The target is a RelE protein from an unclassified Candidatus Peregrinibacteria organism, and the sequence used may be just one domain of it. The binding site lies near its N-terminus, where a strand runs alongside a helical surface.

Target sequence: MYKIIILKHAQKEASTLPQKDQKRISVAITSLATDPFRGKQMHGDYKGVWTIRVWPYRIMYRIEKEMVTVIVLRVGHRKDVYR

Starting nanobody: QVQLVESGGGLVQAGGSLRLSCAASGRIFSTNNMGWFRQAQGKEREFVATINLIGSVAYYTNSVKGRFTISRDDATNTVYLQMNSLKPEDTAIYYCAAARGLIIGPRPRPEDYAYWGQGTQVTVSS

A model of the two together, with the target as the first chain:
């Protein structure tokens, strides 16, 4: 079972969403504790980053296997989570 | 310095209700998932309820589902545990806790929590 750490930036991004969408985001993030590999692995400039979709939003995260930890990096619309 | 303070415990008849309160510092309240644990005499501390900071989504241990409700009030930095239909097996010291960082998991363990209140006794008489 993975521990989940949400970076302050990601927490702030999530807090700007409508309450019903925050609930959907929270449930999706929690699901990563049991299966963090259910997401899509990113490539290129985002190598090592994973994403799951909670339409119209995306959650970007990293899996630290040795620490058994998921680190949530970003939450928001695709255009807003792009670096 | 005391950062989490529980209140609302007491003696109640089986079938009765109590509402526990946990006042937290603004920093702890706004940056951590909050939860309730309990410890009956001679037993290990066990998870009761947690409420996620994002979306205020609540999770409960099976034995309290449908009877207990966790909630948060951002205006007062307070977490509540509404306990209805109380049973003698609910008798315990109830602890408010804040997770280390924003740890979210379906089976929270005491080891995952960095901040603890001193506890409040709940006693349910038969």

Both chains are numbered sequentially, without an antibody numbering scheme. Every structure and effect here comes from comparing computer predictions, and nothing is measured.

At the start, the binder's CDR2 lies against the target's helical residues from Q11 to T30, CDR3 meets the strand at K3, I4 and I6, and CDR1 reaches Q11. Each step changes the parent, meaning the best design so far. Changed residues always belong to the binder, and the partners they touch belong to the target.

Step 1 is V57L/I104V. In CDR2, V57 rests on K23, S26 and V27, while I104 in CDR3 sits against I4 and T30. What happens when one grows and the other shrinks?

Result: The pair is predicted to diminish binding, and the parent stays. The variant cannot be placed reliably on the target, so we can only infer that leucine fits poorly or that valine leaves a gap.

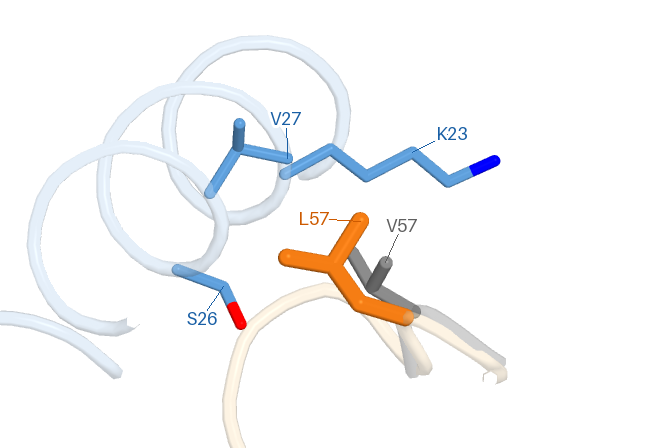
V57L is overlaid on the parent's pose near K23, S26 and V27, with the old side chain gray, the new one orange and target residues blue. Each close-up shows one of several predicted models, with close polar atoms joined by dashes; the text counts only contacts that most of the models share.

Step 2 is N52T/I104Y. N52 hydrogen-bonds to S26 and T30, and I104 leans on I4 and T30. How do a shorter polar group and an aromatic ring fare?

Result: Together they are predicted to boost binding, and this becomes the parent. T52 keeps the bond to S26, Y59 now bonds to T30, and L53 loses its packing on Q11. Y104 only grazes Y2, K3, I4 and T30. The ring may cover more surface, but such light contacts leave the gain largely unexplained.

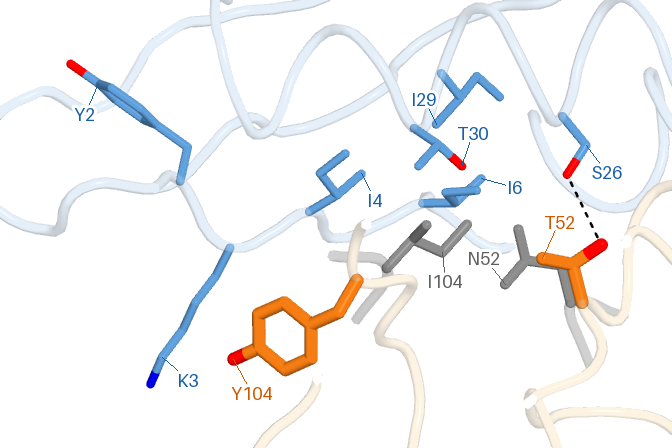
I104Y and N52T are shown with target residues including I4, S26 and T30.

Step 3 is S30R/T31D/S56G/I103M. S30 has no consistent partner in this parent, and T31, S56 and I103 merely brush Q11, Q19 and I4, respectively. What comes of replacing these loosely engaged residues?

Result: The set is predicted to boost binding, and all four changes carry forward. D31 forms a salt bridge with K8, and M103 lies against K3, while R30 and G56 only skim Q11 and Q19. Charge pairing and methionine's flexible reach are plausible contributors, though neither is tested alone.

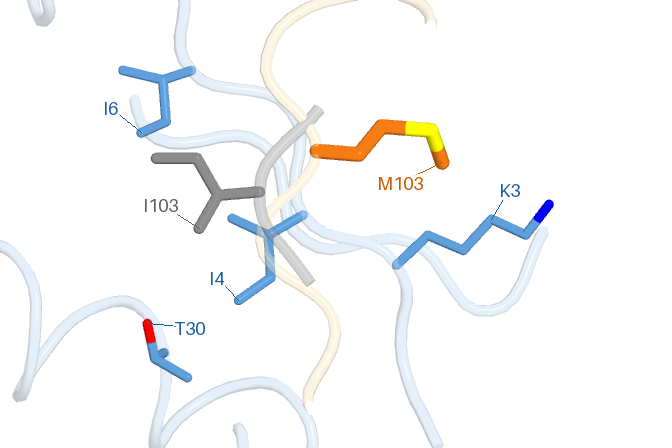
I103M is shown with K3, I4, I6 and T30.

Step 4 is D31E/Y59R. D31 holds the salt bridge to K8, and the Y59 ring covers T30. What do a longer acid and a new positive charge do?

Result: They are predicted to diminish binding sharply, so the parent stands. No dependable pose emerges. Glutamate preserves the charge but shifts its position, and arginine gives up the aromatic face against T30. Either could be responsible.

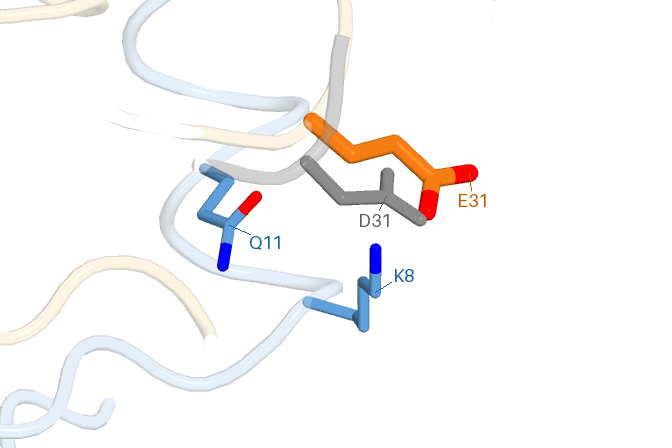
D31E is shown with K8 and Q11.

Step 5 is G55R/G56L. G55 hydrogen-bonds to Q19 through its backbone, and G56 lightly touches the same residue. How does this stretch of CDR2 respond to side chains?

Result: The variant is predicted to diminish binding greatly and is dropped, with its position on the target unresolved. Glycine permits close approach and unusual backbone angles, and this loop may need both.

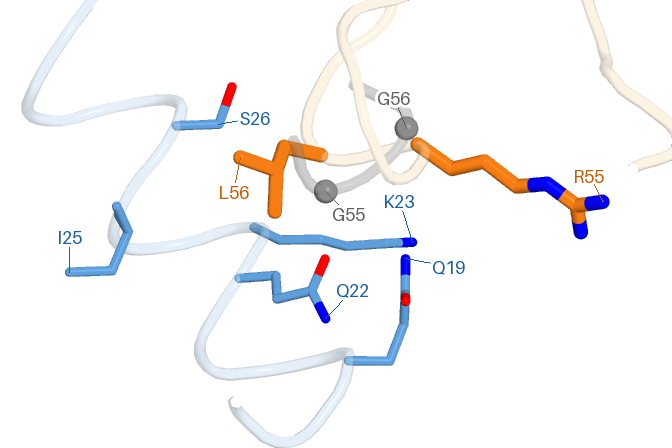
G56L and G55R are overlaid on the parent's pose near Q19, Q22 and K23.

Step 6 is L53V/L102S. Both leucines press on Q11, and L102 also contacts I6. What follows from making both smaller and one polar?

Result: This is predicted to boost binding, giving a new parent. S102 packs against I6 and hydrogen-bonds to its backbone through both main chain and side chain. V53 only grazes Q11, but I54 shifts its packing from I6 to Q11, and the G55 backbone gains a bond to K23. Less bulk probably lets CDR3 settle against the strand's edge.

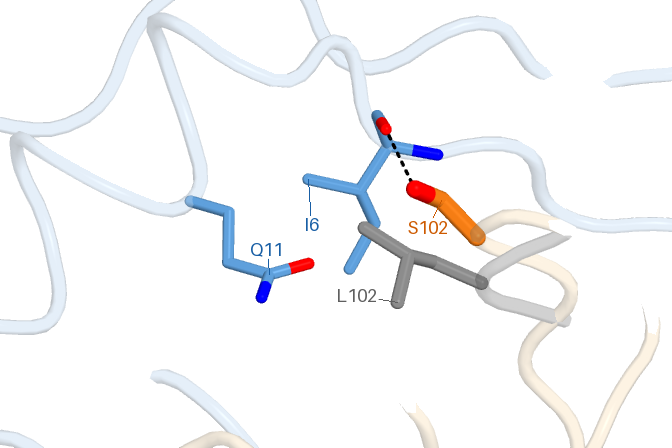
L102S is shown with I6 and Q11.

Step 7 is T52R/V53I. T52 hydrogen-bonds to S26, and V53 just reaches Q11. What is the effect of lengthening both?

Result: A large loss of binding is predicted, and we keep the parent. There is no trustworthy pose to inspect. Arginine seems the likelier obstacle, being far too long to mimic threonine's bond, but isoleucine cannot be cleared.

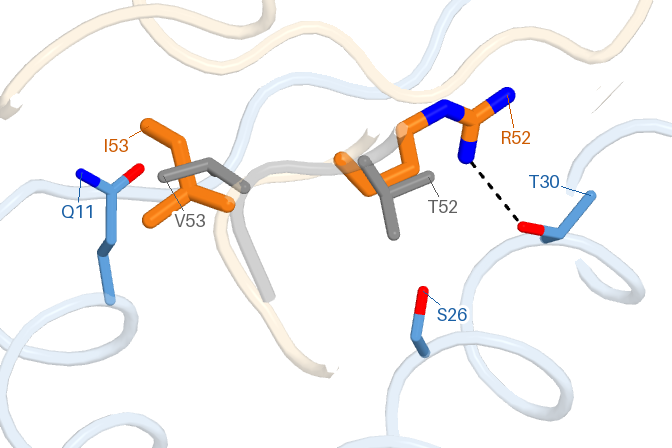
T52R and V53I are shown with Q11, S26 and T30.

Step 8 is G56E/V57I. G56 passes lightly over Q19 and K23, and V57 sits on K23 and V27. What does an acid near that lysine do, alongside a slightly larger neighbor?

Result: The combination is predicted to diminish binding substantially and is set aside. E56 brushes Q19 without forming a salt bridge, and I57 contacts K23 and S26. Three hydrogen bonds disappear: T52 to S26, G55 to K23, and the S102 side chain to I6. The added bulk may nudge the whole binder out of position.

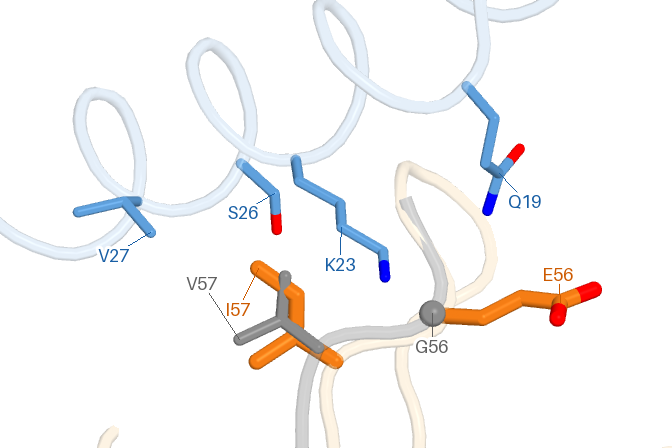
V57I and G56E are shown with Q19, K23, S26 and V27.

Step 9 is V57G/Y59W. V57 contacts K23 and V27, while Y59 both covers and hydrogen-bonds to T30. What if bulk moves from one position to the other?

Result: The trade is predicted to diminish binding severely, leaving the parent in place and yielding no convincing complex. Glycine removes the nonpolar contact with the helix, and tryptophan lacks tyrosine's hydroxyl, so both may cost something.

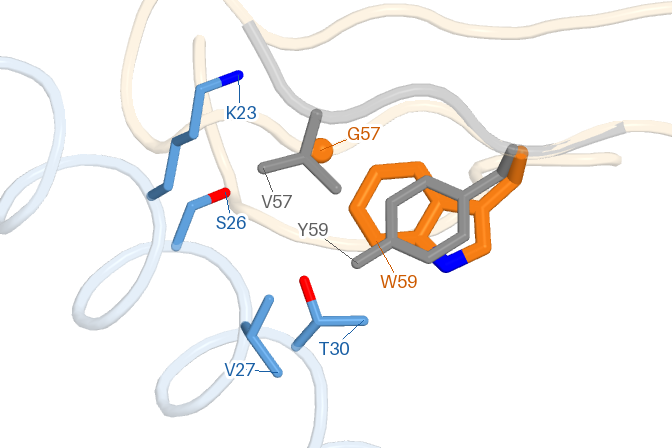
V57G and Y59W are overlaid on the parent's pose near K23, V27 and T30.

Step 10 is V53R/Y104P. V53 grazes Q11. In this parent, Y104 pairs its backbone with that of I4, nestles against I4, I6 and I29, and hydrogen-bonds to S26. How do arginine and proline behave here?

Result: They are predicted to diminish binding steeply and are not kept. The pose is uncertain, but chemistry suggests a cause: proline has neither a backbone NH for strand pairing nor tyrosine's reach. Arginine may also crowd Q11.

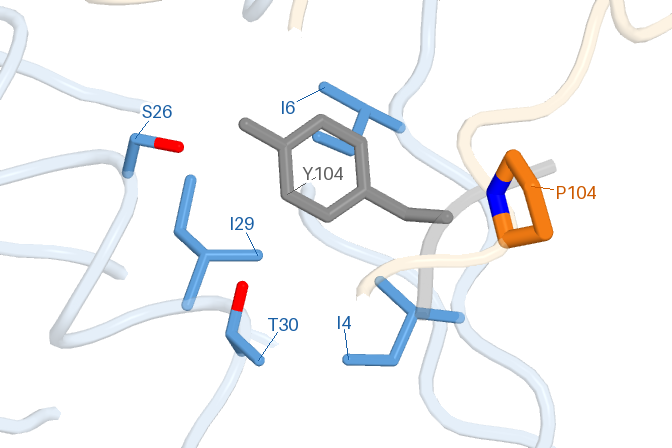
Y104P is shown with I4, I6, S26 and I29.

Step 11 is R30S/T52N/M103I/Y104V. R30 skims Q11, T52 bonds to S26, M103 rests on K3, and Y104 spans strand and helix. What happens when three starting residues return, with valine at 104?

Result: The set is predicted to diminish binding, so the parent continues. S30 still skims Q11, N52 only brushes S26 and T30, and V104 hardly reaches T30. I103 now occupies I6, I29 and T30, while the G55 bond to K23 and the S102 side-chain bond to I6 are lost. CDR3 appears to shift, with isoleucine only partly filling in for tyrosine.

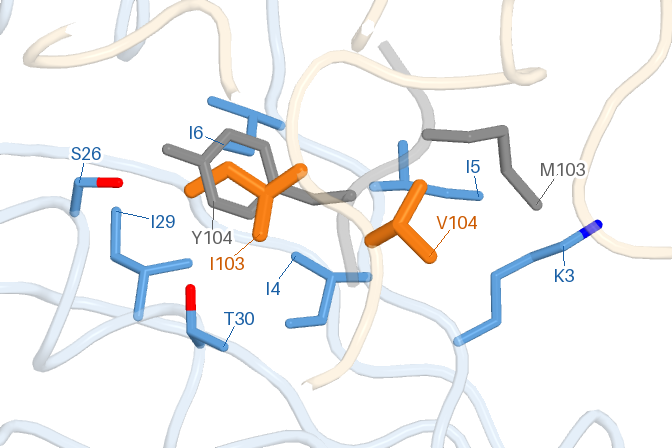
Y104V and M103I are shown with target residues including K3, I4, I6, I29 and T30.

Step 12 is I54Y/S102Y. I54 fits among Q11, A14, Q22 and S26, with a backbone bond to S26, and S102 is hydrogen-bonded to I6. What do two tyrosines bring?

Result: They are predicted to diminish binding heavily and are discarded. No reliable arrangement is found. Both positions lie close against the target, so the rings probably lack room.

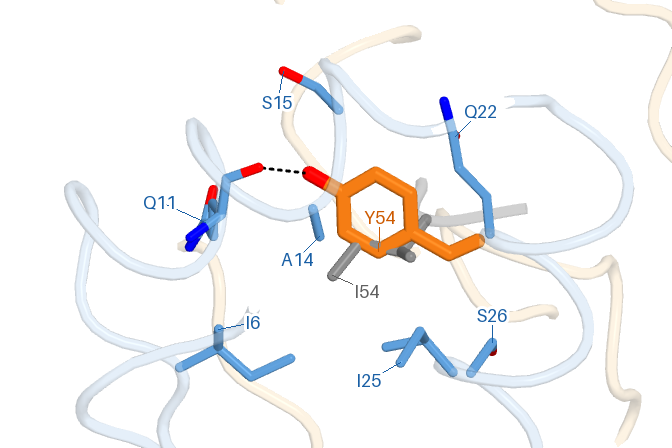
I54Y is shown with target residues including Q11, A14, Q22 and S26.

Step 13 is R107S/R109K, both in CDR3. R107 has no lasting partner, and R109 sits near the similarly charged K3. What comes of replacing these arginines?

Result: The pair is predicted to boost binding and becomes the parent. Neither new residue makes steady contact, and K109, though still positive, no longer sits close to K3. Reduced repulsion from this lysine-rich target is a reasonable inference. S102 loses its packing and side-chain bond to I6 but keeps the backbone pairing, which suggests those extras are dispensable.

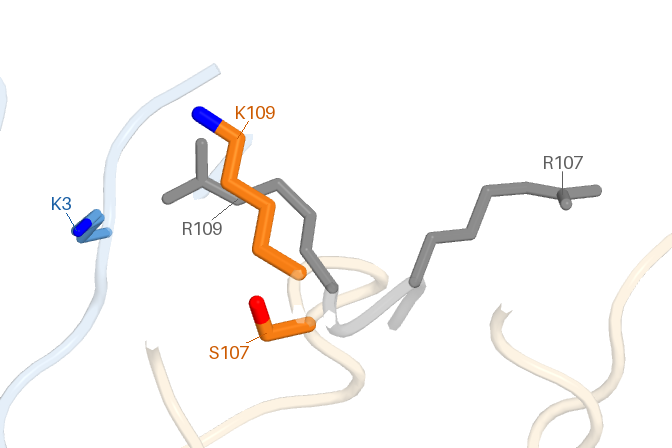
R107S and R109K are shown with K3.

Step 14 is V57I/Y104L. V57 lies on K23 and V27. Y104 pairs with the I4 backbone, contacts I4, I6 and I29, and bonds to S26. How do these aliphatic replacements compare?

Result: They are predicted to diminish binding markedly, and the parent holds. I57 keeps valine's partners, and L104 keeps the backbone pairing and all three nonpolar partners. The visible loss is the bond to S26, which points to tyrosine's hydroxyl, although isoleucine at 57 also features in the loss at step 8.

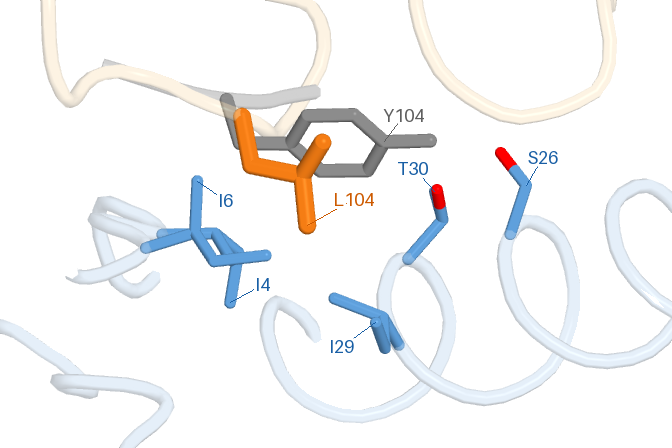
Y104L is shown with I4, I6, S26 and I29.

Step 15 is G55F/P106A. The G55 backbone now bonds to Q19 and Q22, and P106 rests on T30. What if CDR2 gains a ring and CDR3 loses one?

Result: This is predicted to diminish binding drastically and goes no further. Without a credible pose, we can only suppose that phenylalanine crowds the helix or that alanine loosens CDR3.

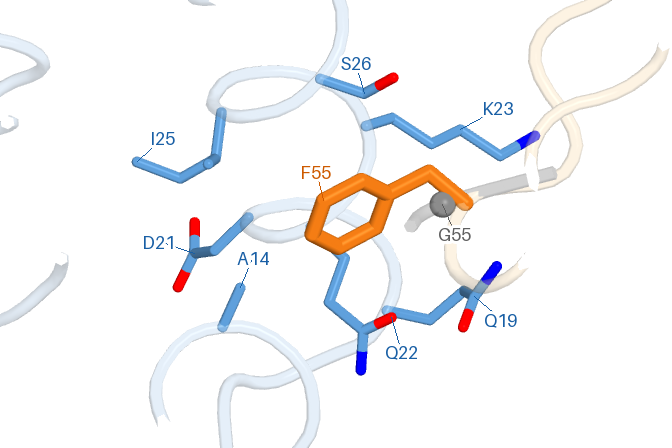
G55F is overlaid on the parent's pose near Q19, Q22 and K23.

Step 16 is G55N/M103N. G55 bonds to Q19 and Q22, and M103 lies along K3. How does the small, polar asparagine serve at each?

Result: Predicted binding falls a long way, and the parent remains. The variant finds no well-defined placement. Asparagine can often adopt glycine-like backbone angles, so space may be the limit at 55, but losing methionine's contact could also explain the result.

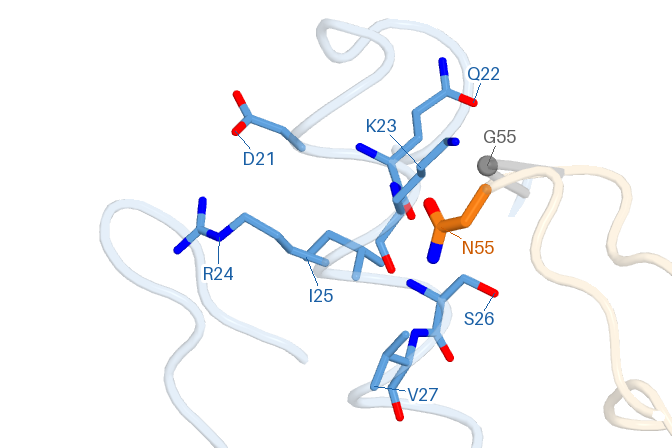
G55N is overlaid on the parent's pose near Q22, K23 and S26.

Step 17 is V57L/Y59T. V57 contacts K23 and V27, and Y59 covers T30. What does a longer residue at 57 do when paired with a shorter one at 59?

Result: The pair is predicted to diminish binding considerably and is left behind. L57 moves onto S26 and V27, and T59 has no regular contact. I54 loses its packing on S26, and D31 its backbone bond to Q11. Leucine may displace I54 while threonine leaves T30 less covered.

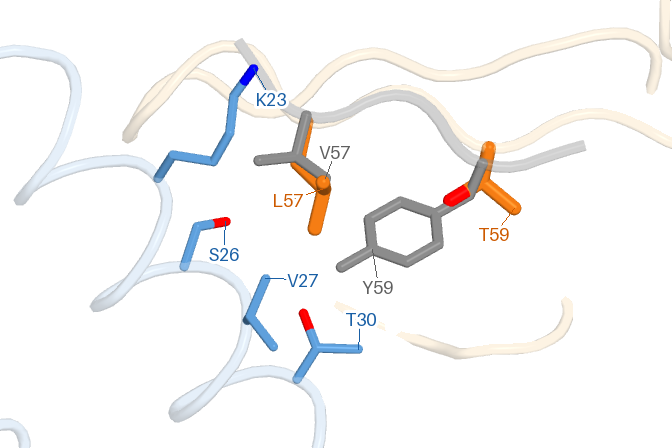
V57L and Y59T are shown with K23, S26, V27 and T30.

Step 18 is G55P/G101Y. G55 makes its backbone bonds to Q19 and Q22, whereas G101 in CDR3 has no consistent partner. What happens when both glycines are replaced?

Result: The changes are predicted to diminish binding sharply and are not adopted. No pose is dependable. Proline restricts the backbone and removes its NH, which probably disrupts CDR2, and tyrosine might distort CDR3.

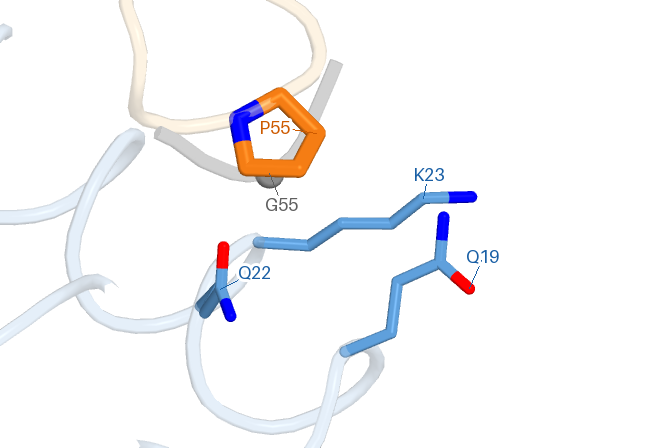
G55P is shown with Q19, Q22 and K23.

The best design overall comes from step 13 and carries S30R/T31D/N52T/L53V/S56G/L102S/I103M/I104Y/R107S/R109K. It is predicted to bind far better than the starting nanobody, with moderate confidence in its modelled interface.

Final sequence: QVQLVESGGGLVQAGGSLRLSCAASGRIFRDNNMGWFRQAQGKEREFVATITVIGGVAYYTNSVKGRFTISRDDATNTVYLQMNSLKPEDTAIYYCAAARGSMYGPSPKPEDYAYWGQGTQVTVSS

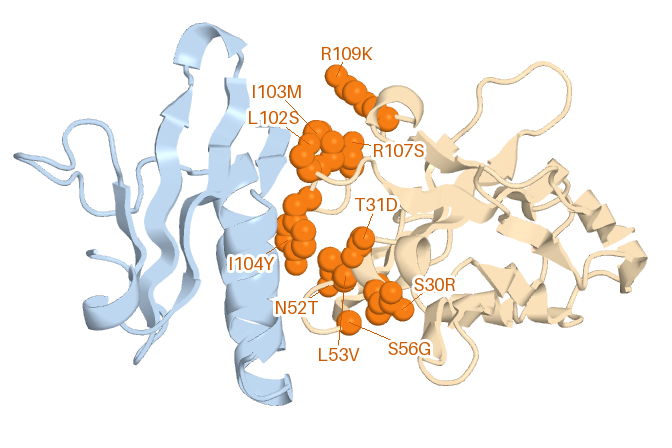
The final complex shows the target in pale blue and the binder in pale orange, with side chains that differ from the start as orange spheres.

So what does this target want? Every step combines changes, so preferences at single positions are inferences. Along the strand, the predictions favor CDR3 backbone pairing with the target's I4 and I6, with a small serine at binder position 102 and methionine at 103 against K3. They favor tyrosine at 104, whose ring covers I4, I6 and I29 while it also bonds to S26. The binder's P106 rests on T30, and its acidic D112 pairs with K3.

Along the helices, the predictions favor a compact CDR2: threonine at 52 bonding to S26, valine at 53 against Q11, and isoleucine at 54 among Q11, A14, Q22 and S26. Glycines suit 55 and 56, with the first bonding to Q19 and Q22, while valine suits 57 on K23 and V27, and tyrosine suits 59 over T30. In CDR1, aspartate at 31 ends up bonding to Q11 through its backbone.

The predictions argue against bulky residues at binder positions 52 to 57, and every variant that replaces G55, V57 or Y59 fares worse than its parent. They also discourage giving up the tyrosine at 104 or placing positive charge close to the target's K3.